# Substitutions in a minibinder against a Parasutterella transcriptional regulator

The target was a helix-turn-helix transcriptional regulator from Parasutterella.

Target sequence: MSELNNDTTNIGAGKAAPICGVEGYLTKGSLCAFLGGKEKPLGKSTINDWMKERGFPRPIRLSQTLKLWRVSEVVQWVEAQASANDDYLEEAK

Starting binder sequence: SPRMRWIILIAQPLINPAINLLEAKGGRLSRQDRRDLRRLKRYARRVKRLAKQGTMRALRRINRYSRRGRRILRRIMAQ

The two are predicted to dock like this:
Amino acid sequence: MSELNNDTTNIGAGKAAPICGVEGYLTKGSLCAFLGGKEKPLGKSTINDWMKERGFPRPIRLSQTLKLWRVSEVVQWVEAQASANDDYLEEAK
Amino acid sequence: SPRMRWIILIAQPLINPAINLLEAKGGRLSRQDRRDLRRLKRYARRVKRLAKQGTMRALRRINRYSRRGRRILRRIMAQ
């Protein structure tokens, strides 16, 4: 099913993927702005810590110098953290 | 506590993606999208202010804004 392979325009349009682009993939810099906002992006070391300690999704490695994060996986991970927080706050009542 | 810090830290990363996805639409924002963008920016500002308080009450309020942002994010991702 060729329609299920990632729309290559998302990857092709991901040259220095737009900071607010939703073509499905983010560079590390775009990822930091995506999560932290353009005015105060997250630190790149925060992403590393999250991959190491919090199960943050690992990037797709296209080359030794090019790594991309899939937007859907990032959003899924953030939503999972929010669900765990809901559970914690409910139990703490 | 470590969990309280985590809840504060993750609240912006939950809201900001929705803001960024809506802003990427540019001139194709629907009326609902424009309304939601204003809400999300308000939520992000309130979360930032609440994060300084350090109380359980503030934490629950932060979580409510994160849930509202999550609902909007899910709508956006479903399109």
């Amino acid at each position: 099913m060729s329609e299920l392979n990632n729309d290559t325009t998302n990857i092709g349009a991901g040259k220095a993927a737009p900071i607010c682009g939703v073509e499905g993939y983010l560079t590390k810099g775009s990822l930091c702005a995506f999560l932290g906002g353009k005015e105060k992006p997250l630190g790149k070391s925060t992403i590393n810590d999250w991959m190491k300690e919090r199960g943050f999704p690992r990037p797709i490695r296209l080359s030794q110098t090019l790594k991309l994060w899939r937007v859907s996986e990032v959003v899924q991970w953030v939503e999972a953290q929010a669900s765990a927080n809901d559970d914690y706050l409910e139990e703490a009542k | 506590s470590p969990r309280m810090r985590w809840i504060i830290l993750i609240a912006q990363p939950l809201i900001n993606p929705a803001i960024n996805l809506l802003e990427a639409k540019g001139g194709r924002l629907s009326r609902q999208d424009r309304r939601d963008l204003r809400r999300l920016k308000r939520y992000a500002r309130r979360v930032k202010r609440l994060a300084k308080q350090g109380t359980m009450r503030a934490l629950r309020r932060i979580n409510r804004y994160s849930r509202r942002g999550r609902r909007i994010l899910r709508r956006i991702m479903a399109q």

Every structure and outcome here was computed, and none was measured in the laboratory.

1. The first candidate combined I to F at position 10 with L to I at position 73, and the prediction was strongly unfavorable. In the binder's first helix, F10 traded target W50 for V78. In its third, I73 still met target V75, but M77 no longer did. The rigid ring may have fitted poorly, though either substitution could have been responsible.

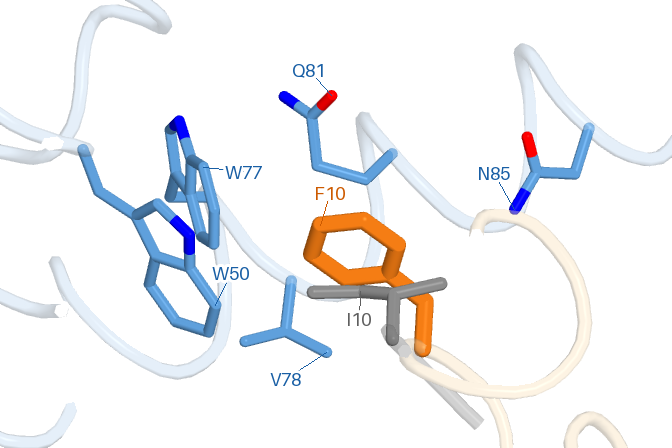
I to F at position 10 near target W50, W77, V78 and Q81, with the old side chain gray, the new one orange and target residues blue. Throughout, dashed lines are the polar contacts of just the one model drawn; the text counts only contacts that most of the models share.

2. Given M to Y at position 56, the binder was expected to bind much like the starting design. This third-helix methionine had only grazed target L89 and A92, and tyrosine found no lasting partner. Methionine stayed.

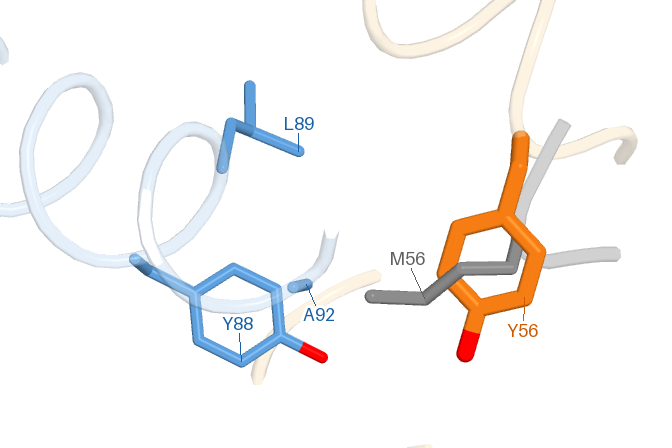
M to Y at position 56, near target Y88, L89 and A92.

3. Following M to W at position 56, predicted binding was essentially unaltered. Tryptophan did lie against target Y88, L89 and A92, while binder R70 stopped packing against target E79. The new contacts brought no net benefit, so the candidate was set aside.

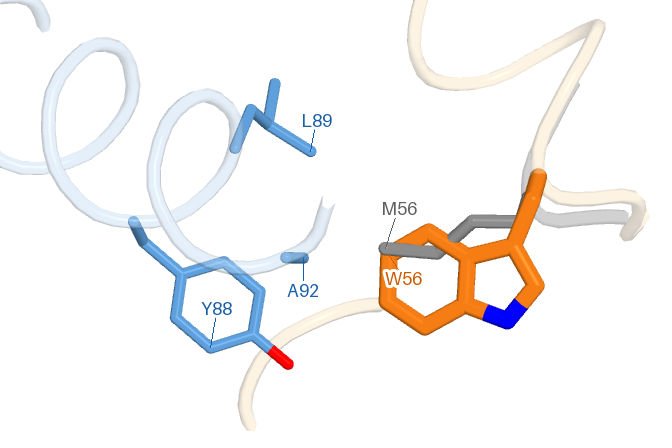
M to W at position 56, near target Y88, L89 and A92.

4. With A to I at position 24, the binder roughly matched the best design so far in predicted binding. This first-helix position went from having no steady partner to just brushing target D7, and binder N20 lost its hydrogen bond to target A33. Alanine was retained.

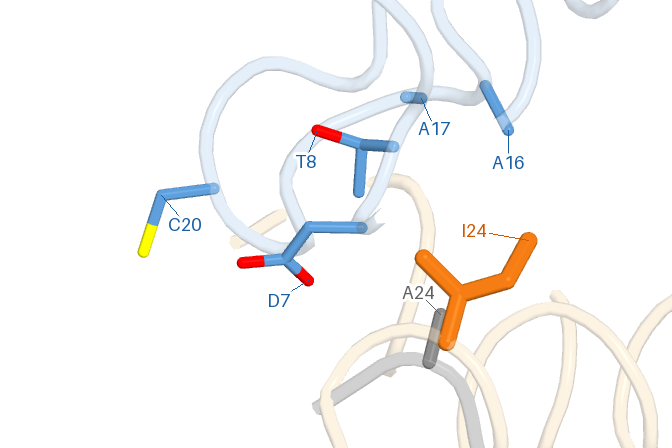
A to I at position 24, near target D7, T8 and C20.

5. According to the prediction, L to Y at position 21 greatly impaired recognition of the target. From the first helix, leucine had touched target V22 and F34, whereas tyrosine kept only V22. A larger ring with a polar tip probably suited this nonpolar spot poorly, and it was dropped.

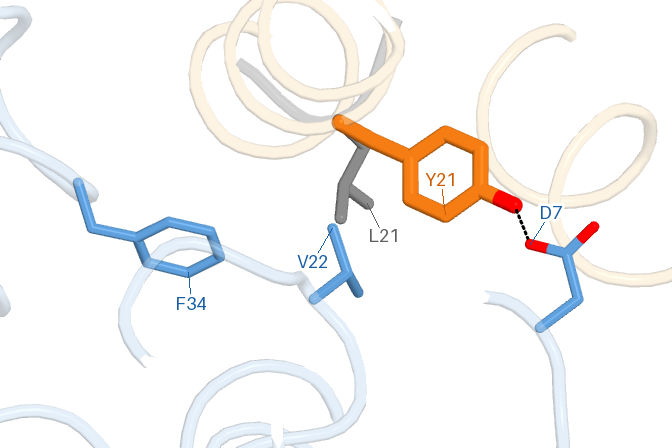
L to Y at position 21, near target D7, V22 and F34.

6. When the binder took on L to P at position 21 and L to F at position 73, the computed result was weaker binding. P21 let go of target V22 and F34, and proline can also distort a helix. F73 still touched target V75, but binder M77 lost that contact, as in the first candidate. The two effects could not be separated, and neither substitution was kept.

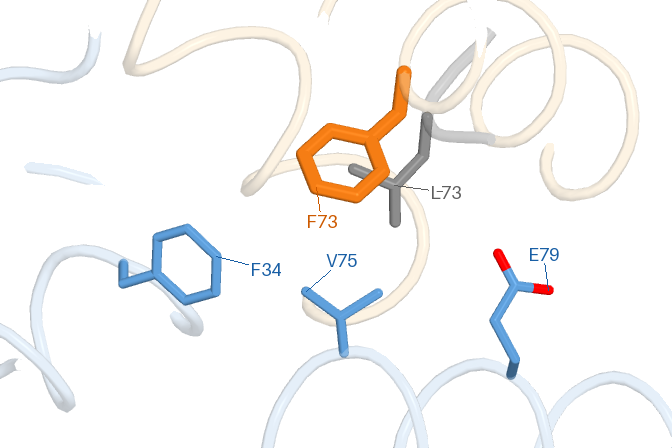
L to F at position 73, near target F34, V75 and E79.

7. For N to S at position 20, the prediction was favorable, and this candidate became the best design so far. Notice that this first-helix asparagine had hydrogen-bonded to the backbone of target A33 and F34, while serine merely rested against F34. A smaller residue may have fitted more easily, but the contacts alone did not explain the gain.

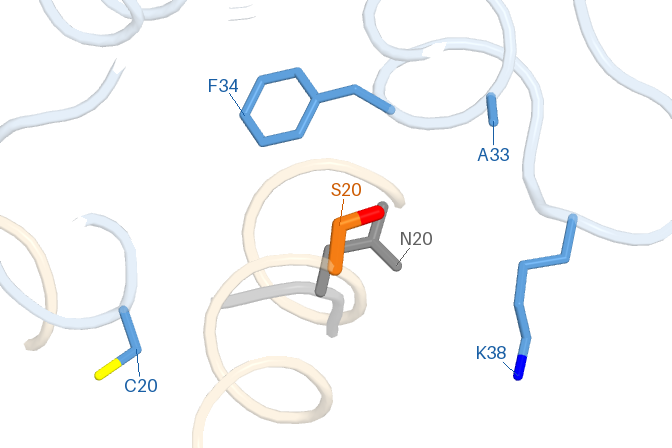
N to S at position 20, near target A33, F34 and K38.

8. Given P to I at position 13, the binder was expected to bind better, and the substitution was carried forward with S20. Proline had touched only target L35, whereas isoleucine reached W50 and V78 as well. Binder I10 shifted from target W50 to A82, and binder R3 lost hydrogen bonds to target A84 and N85. Fuller hydrophobic packing, and perhaps a more regular first helix, seemed to outweigh those losses.

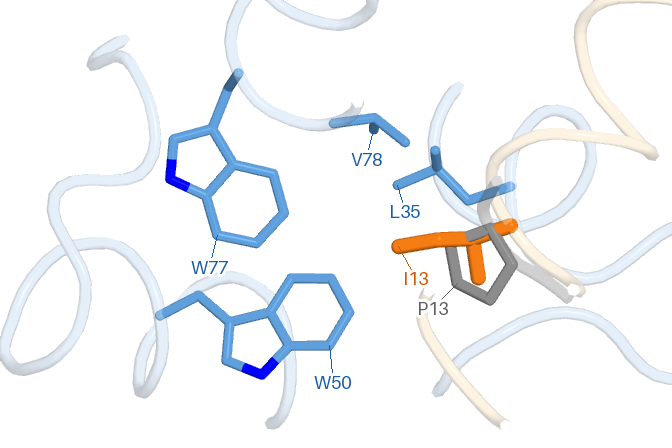
P to I at position 13, near target L35, W50, W77 and V78.

9. Following I to W at position 7 and P to Y at position 17, both in the first helix, predicted binding was reduced. W7 gained a hydrogen bond to the backbone of target N85 but lost target Y88. Y17 added contacts with target L26, V74 and V75 and a hydrogen bond to the V71 backbone. Meanwhile, binder L9 and I13 lost target W50 and V78, respectively. The bulky pair may have disturbed the existing fit, and it was discarded.

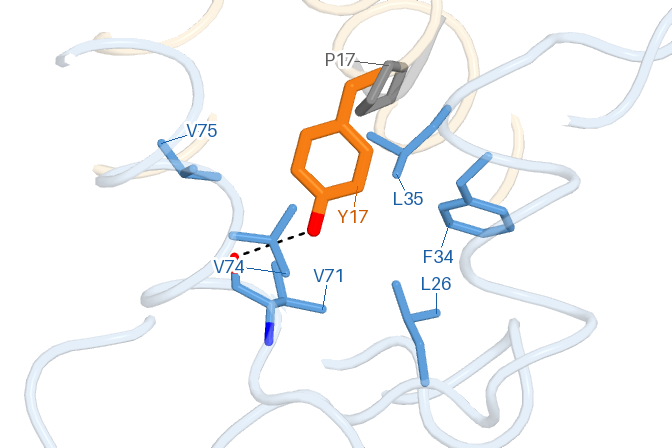
P to Y at position 17, near target L26, F34, L35, V71, V74 and V75.

10. With Q to R at position 12, modelled binding was about level with the best design so far. This first-helix glutamine had skimmed target L35. Arginine hydrogen-bonded to the backbone of target G36, but binder I10 lost target W77. Glutamine stayed.

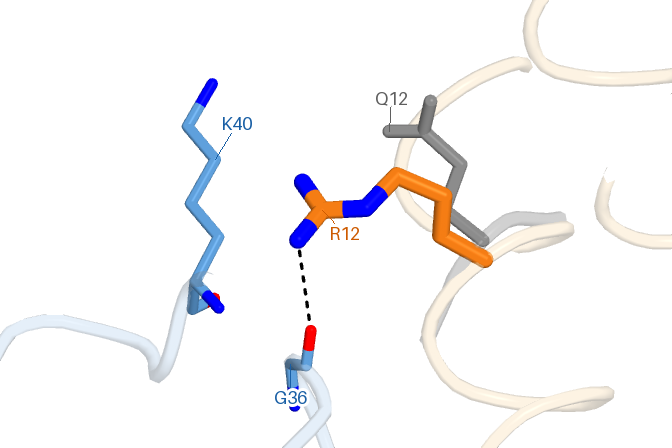
Q to R at position 12, near target G36 and K40.

11. By the prediction, L to V at position 21 together with R to K at position 60 impaired recognition. V21 still touched target F34, and third-helix K60, like the arginine, only grazed target L89 and K93. Binder M77 lost target S72. Valine's shorter reach or weaker helix preference might have mattered, but the contacts gave no clear cause. Neither substitution was kept.

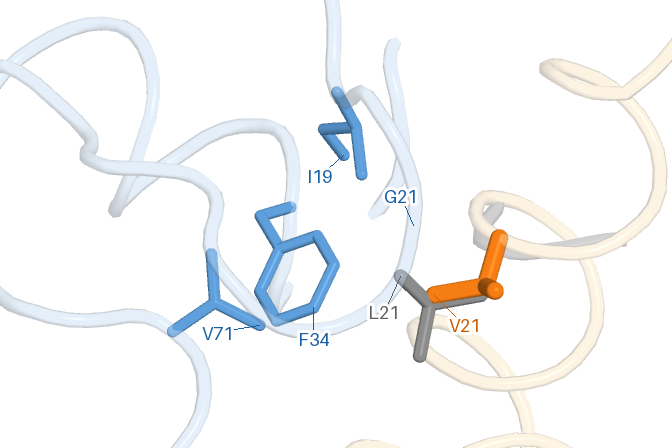
L to V at position 21, near target F34 and V71.

12. When the binder took on P to V at position 17 and Q to R at position 32, the computed result was better binding, and both joined the best design so far. Valine kept proline's partners, target F34 and L35, while position 32, in the second helix, remained outside the interface. Binder S20 gained a hydrogen bond to the backbone of target F34, and binder R70 settled against target S83. Removing proline may have relaxed the first helix, though neither substitution was tested alone.

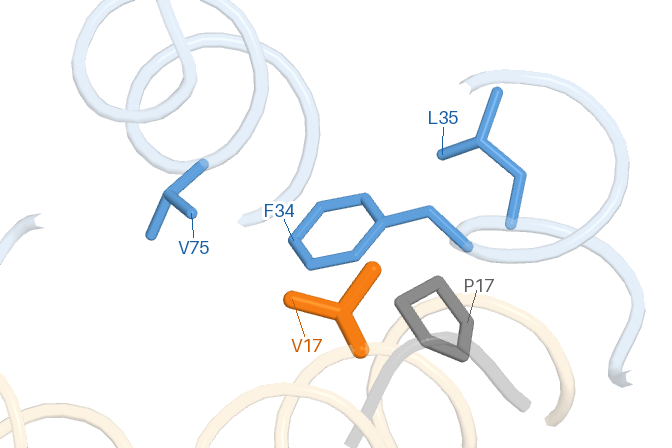
P to V at position 17, near target F34, L35 and V75.

13. For V to F at position 17, the prediction was essentially no effect. The ring kept target F34 and L35 and reached on to L26, V71, V74 and V75. There was apparently room for an aromatic residue here, but no reward for it, so valine remained.

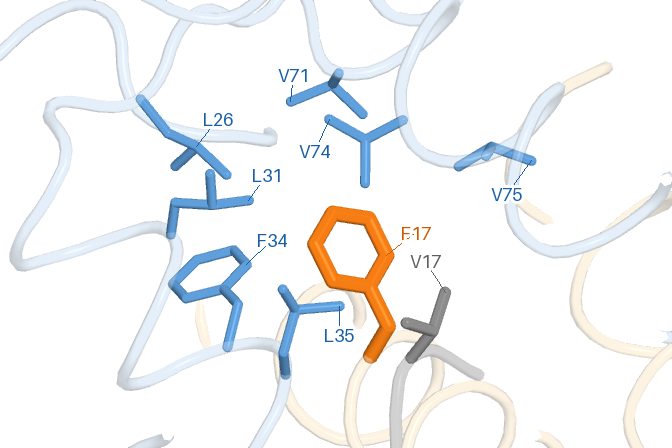
V to F at position 17, near target L26, F34, L35, V71, V74 and V75.

14. Given L to A at position 14 and Q to M at position 79, the binder was expected to bind about as well as before. In the first helix, alanine scarcely reached target V78, where leucine had rested. At the chain's end, the previously free position 79 now brushed target G21 and V22. Binder R67 also lost its salt bridge to target D86. The pair was not adopted.

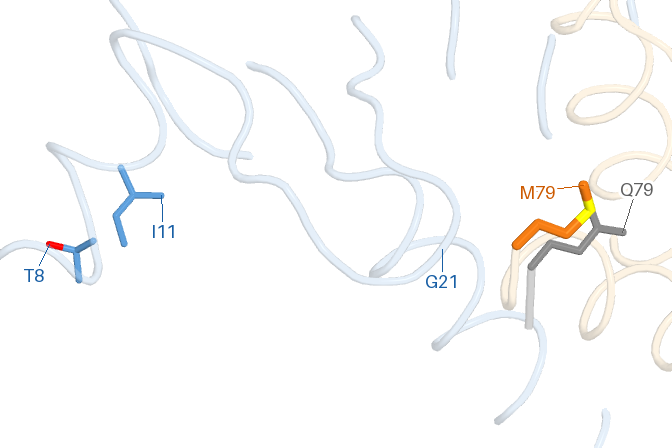
Q to M at position 79, near target T8, I11 and G21.

15. Following I to M at position 10 and Q to K at position 79, predicted binding was little altered. M10 kept target W77 and Q81 and exchanged A82 for W50, while binder K79 found no steady partner. Flexible, nonpolar methionine seemed an adequate stand-in for isoleucine, but neither substitution was carried forward.

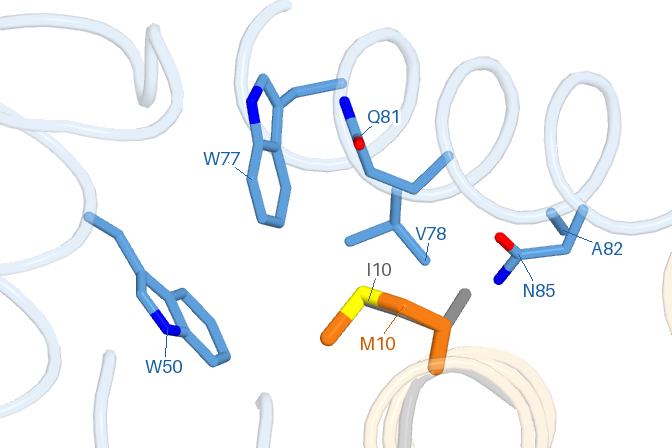
I to M at position 10, near target W50, W77, Q81 and A82.

16. With M to I at position 56, the candidate was predicted to match the best design so far and was set aside. It lost only a faint touch on target L89. As with tyrosine and tryptophan, the side chain here seemed to matter little.

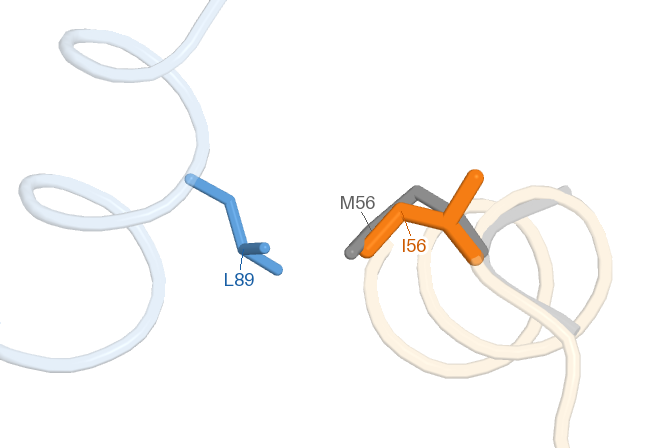
M to I at position 56, near target L89.

17. According to the prediction, R to Q at position 28 left recognition intact. Neither side chain engaged the target from this binder loop, which probably explained why losing the charge made little difference. Arginine stayed.

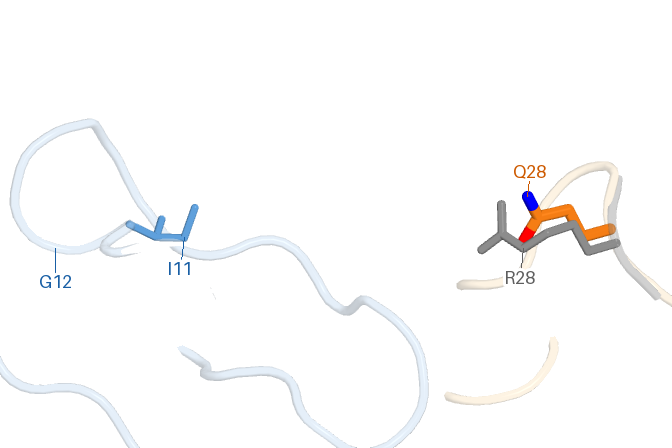
R to Q at position 28, near target I11 and G12.

The best design overall was therefore candidate 12, whose predicted binding was far better than the starting design's, with a confidently modelled interface. It carried P to I at position 13, P to V at position 17, N to S at position 20 and Q to R at position 32.

Final binder sequence: SPRMRWIILIAQILINVAISLLEAKGGRLSRRDRRDLRRLKRYARRVKRLAKQGTMRALRRINRYSRRGRRILRRIMAQ

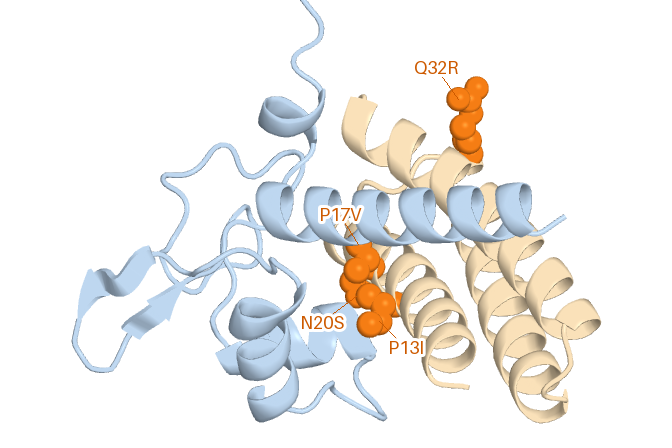
The whole final complex, with the target pale blue, the binder pale orange and the side chains that differ from the start as orange spheres.

So what did this target want from a binder? The predictions favored a largely nonpolar face on the first helix. Binder W6, L9, I10 and I13 covered the target patch around W50, W77 and V78, binder I7 met target Y88 and L89, and binder V17, S20 and L21 gathered around target F34. They favored aliphatic residues over proline at position 13 and probably 17, a small serine at 20 and leucine at 21, with binder N16 hydrogen-bonding to the target backbone. On the third helix, binder L73 and M77 covered target V75, while binder R67, R70 and R74 formed salt bridges across the target's acidic E79, D86 and E90.

The predictions argued most clearly against tyrosine at position 21. Proline or valine there, phenylalanine at 10, isoleucine or phenylalanine at 73, and tryptophan at 7 with tyrosine at 17 were also disfavored, though only as parts of pairs. Substitutions at peripheral positions 24, 28, 56 and 79 brought no gain, and extra contacts alone did not reliably improve predicted binding.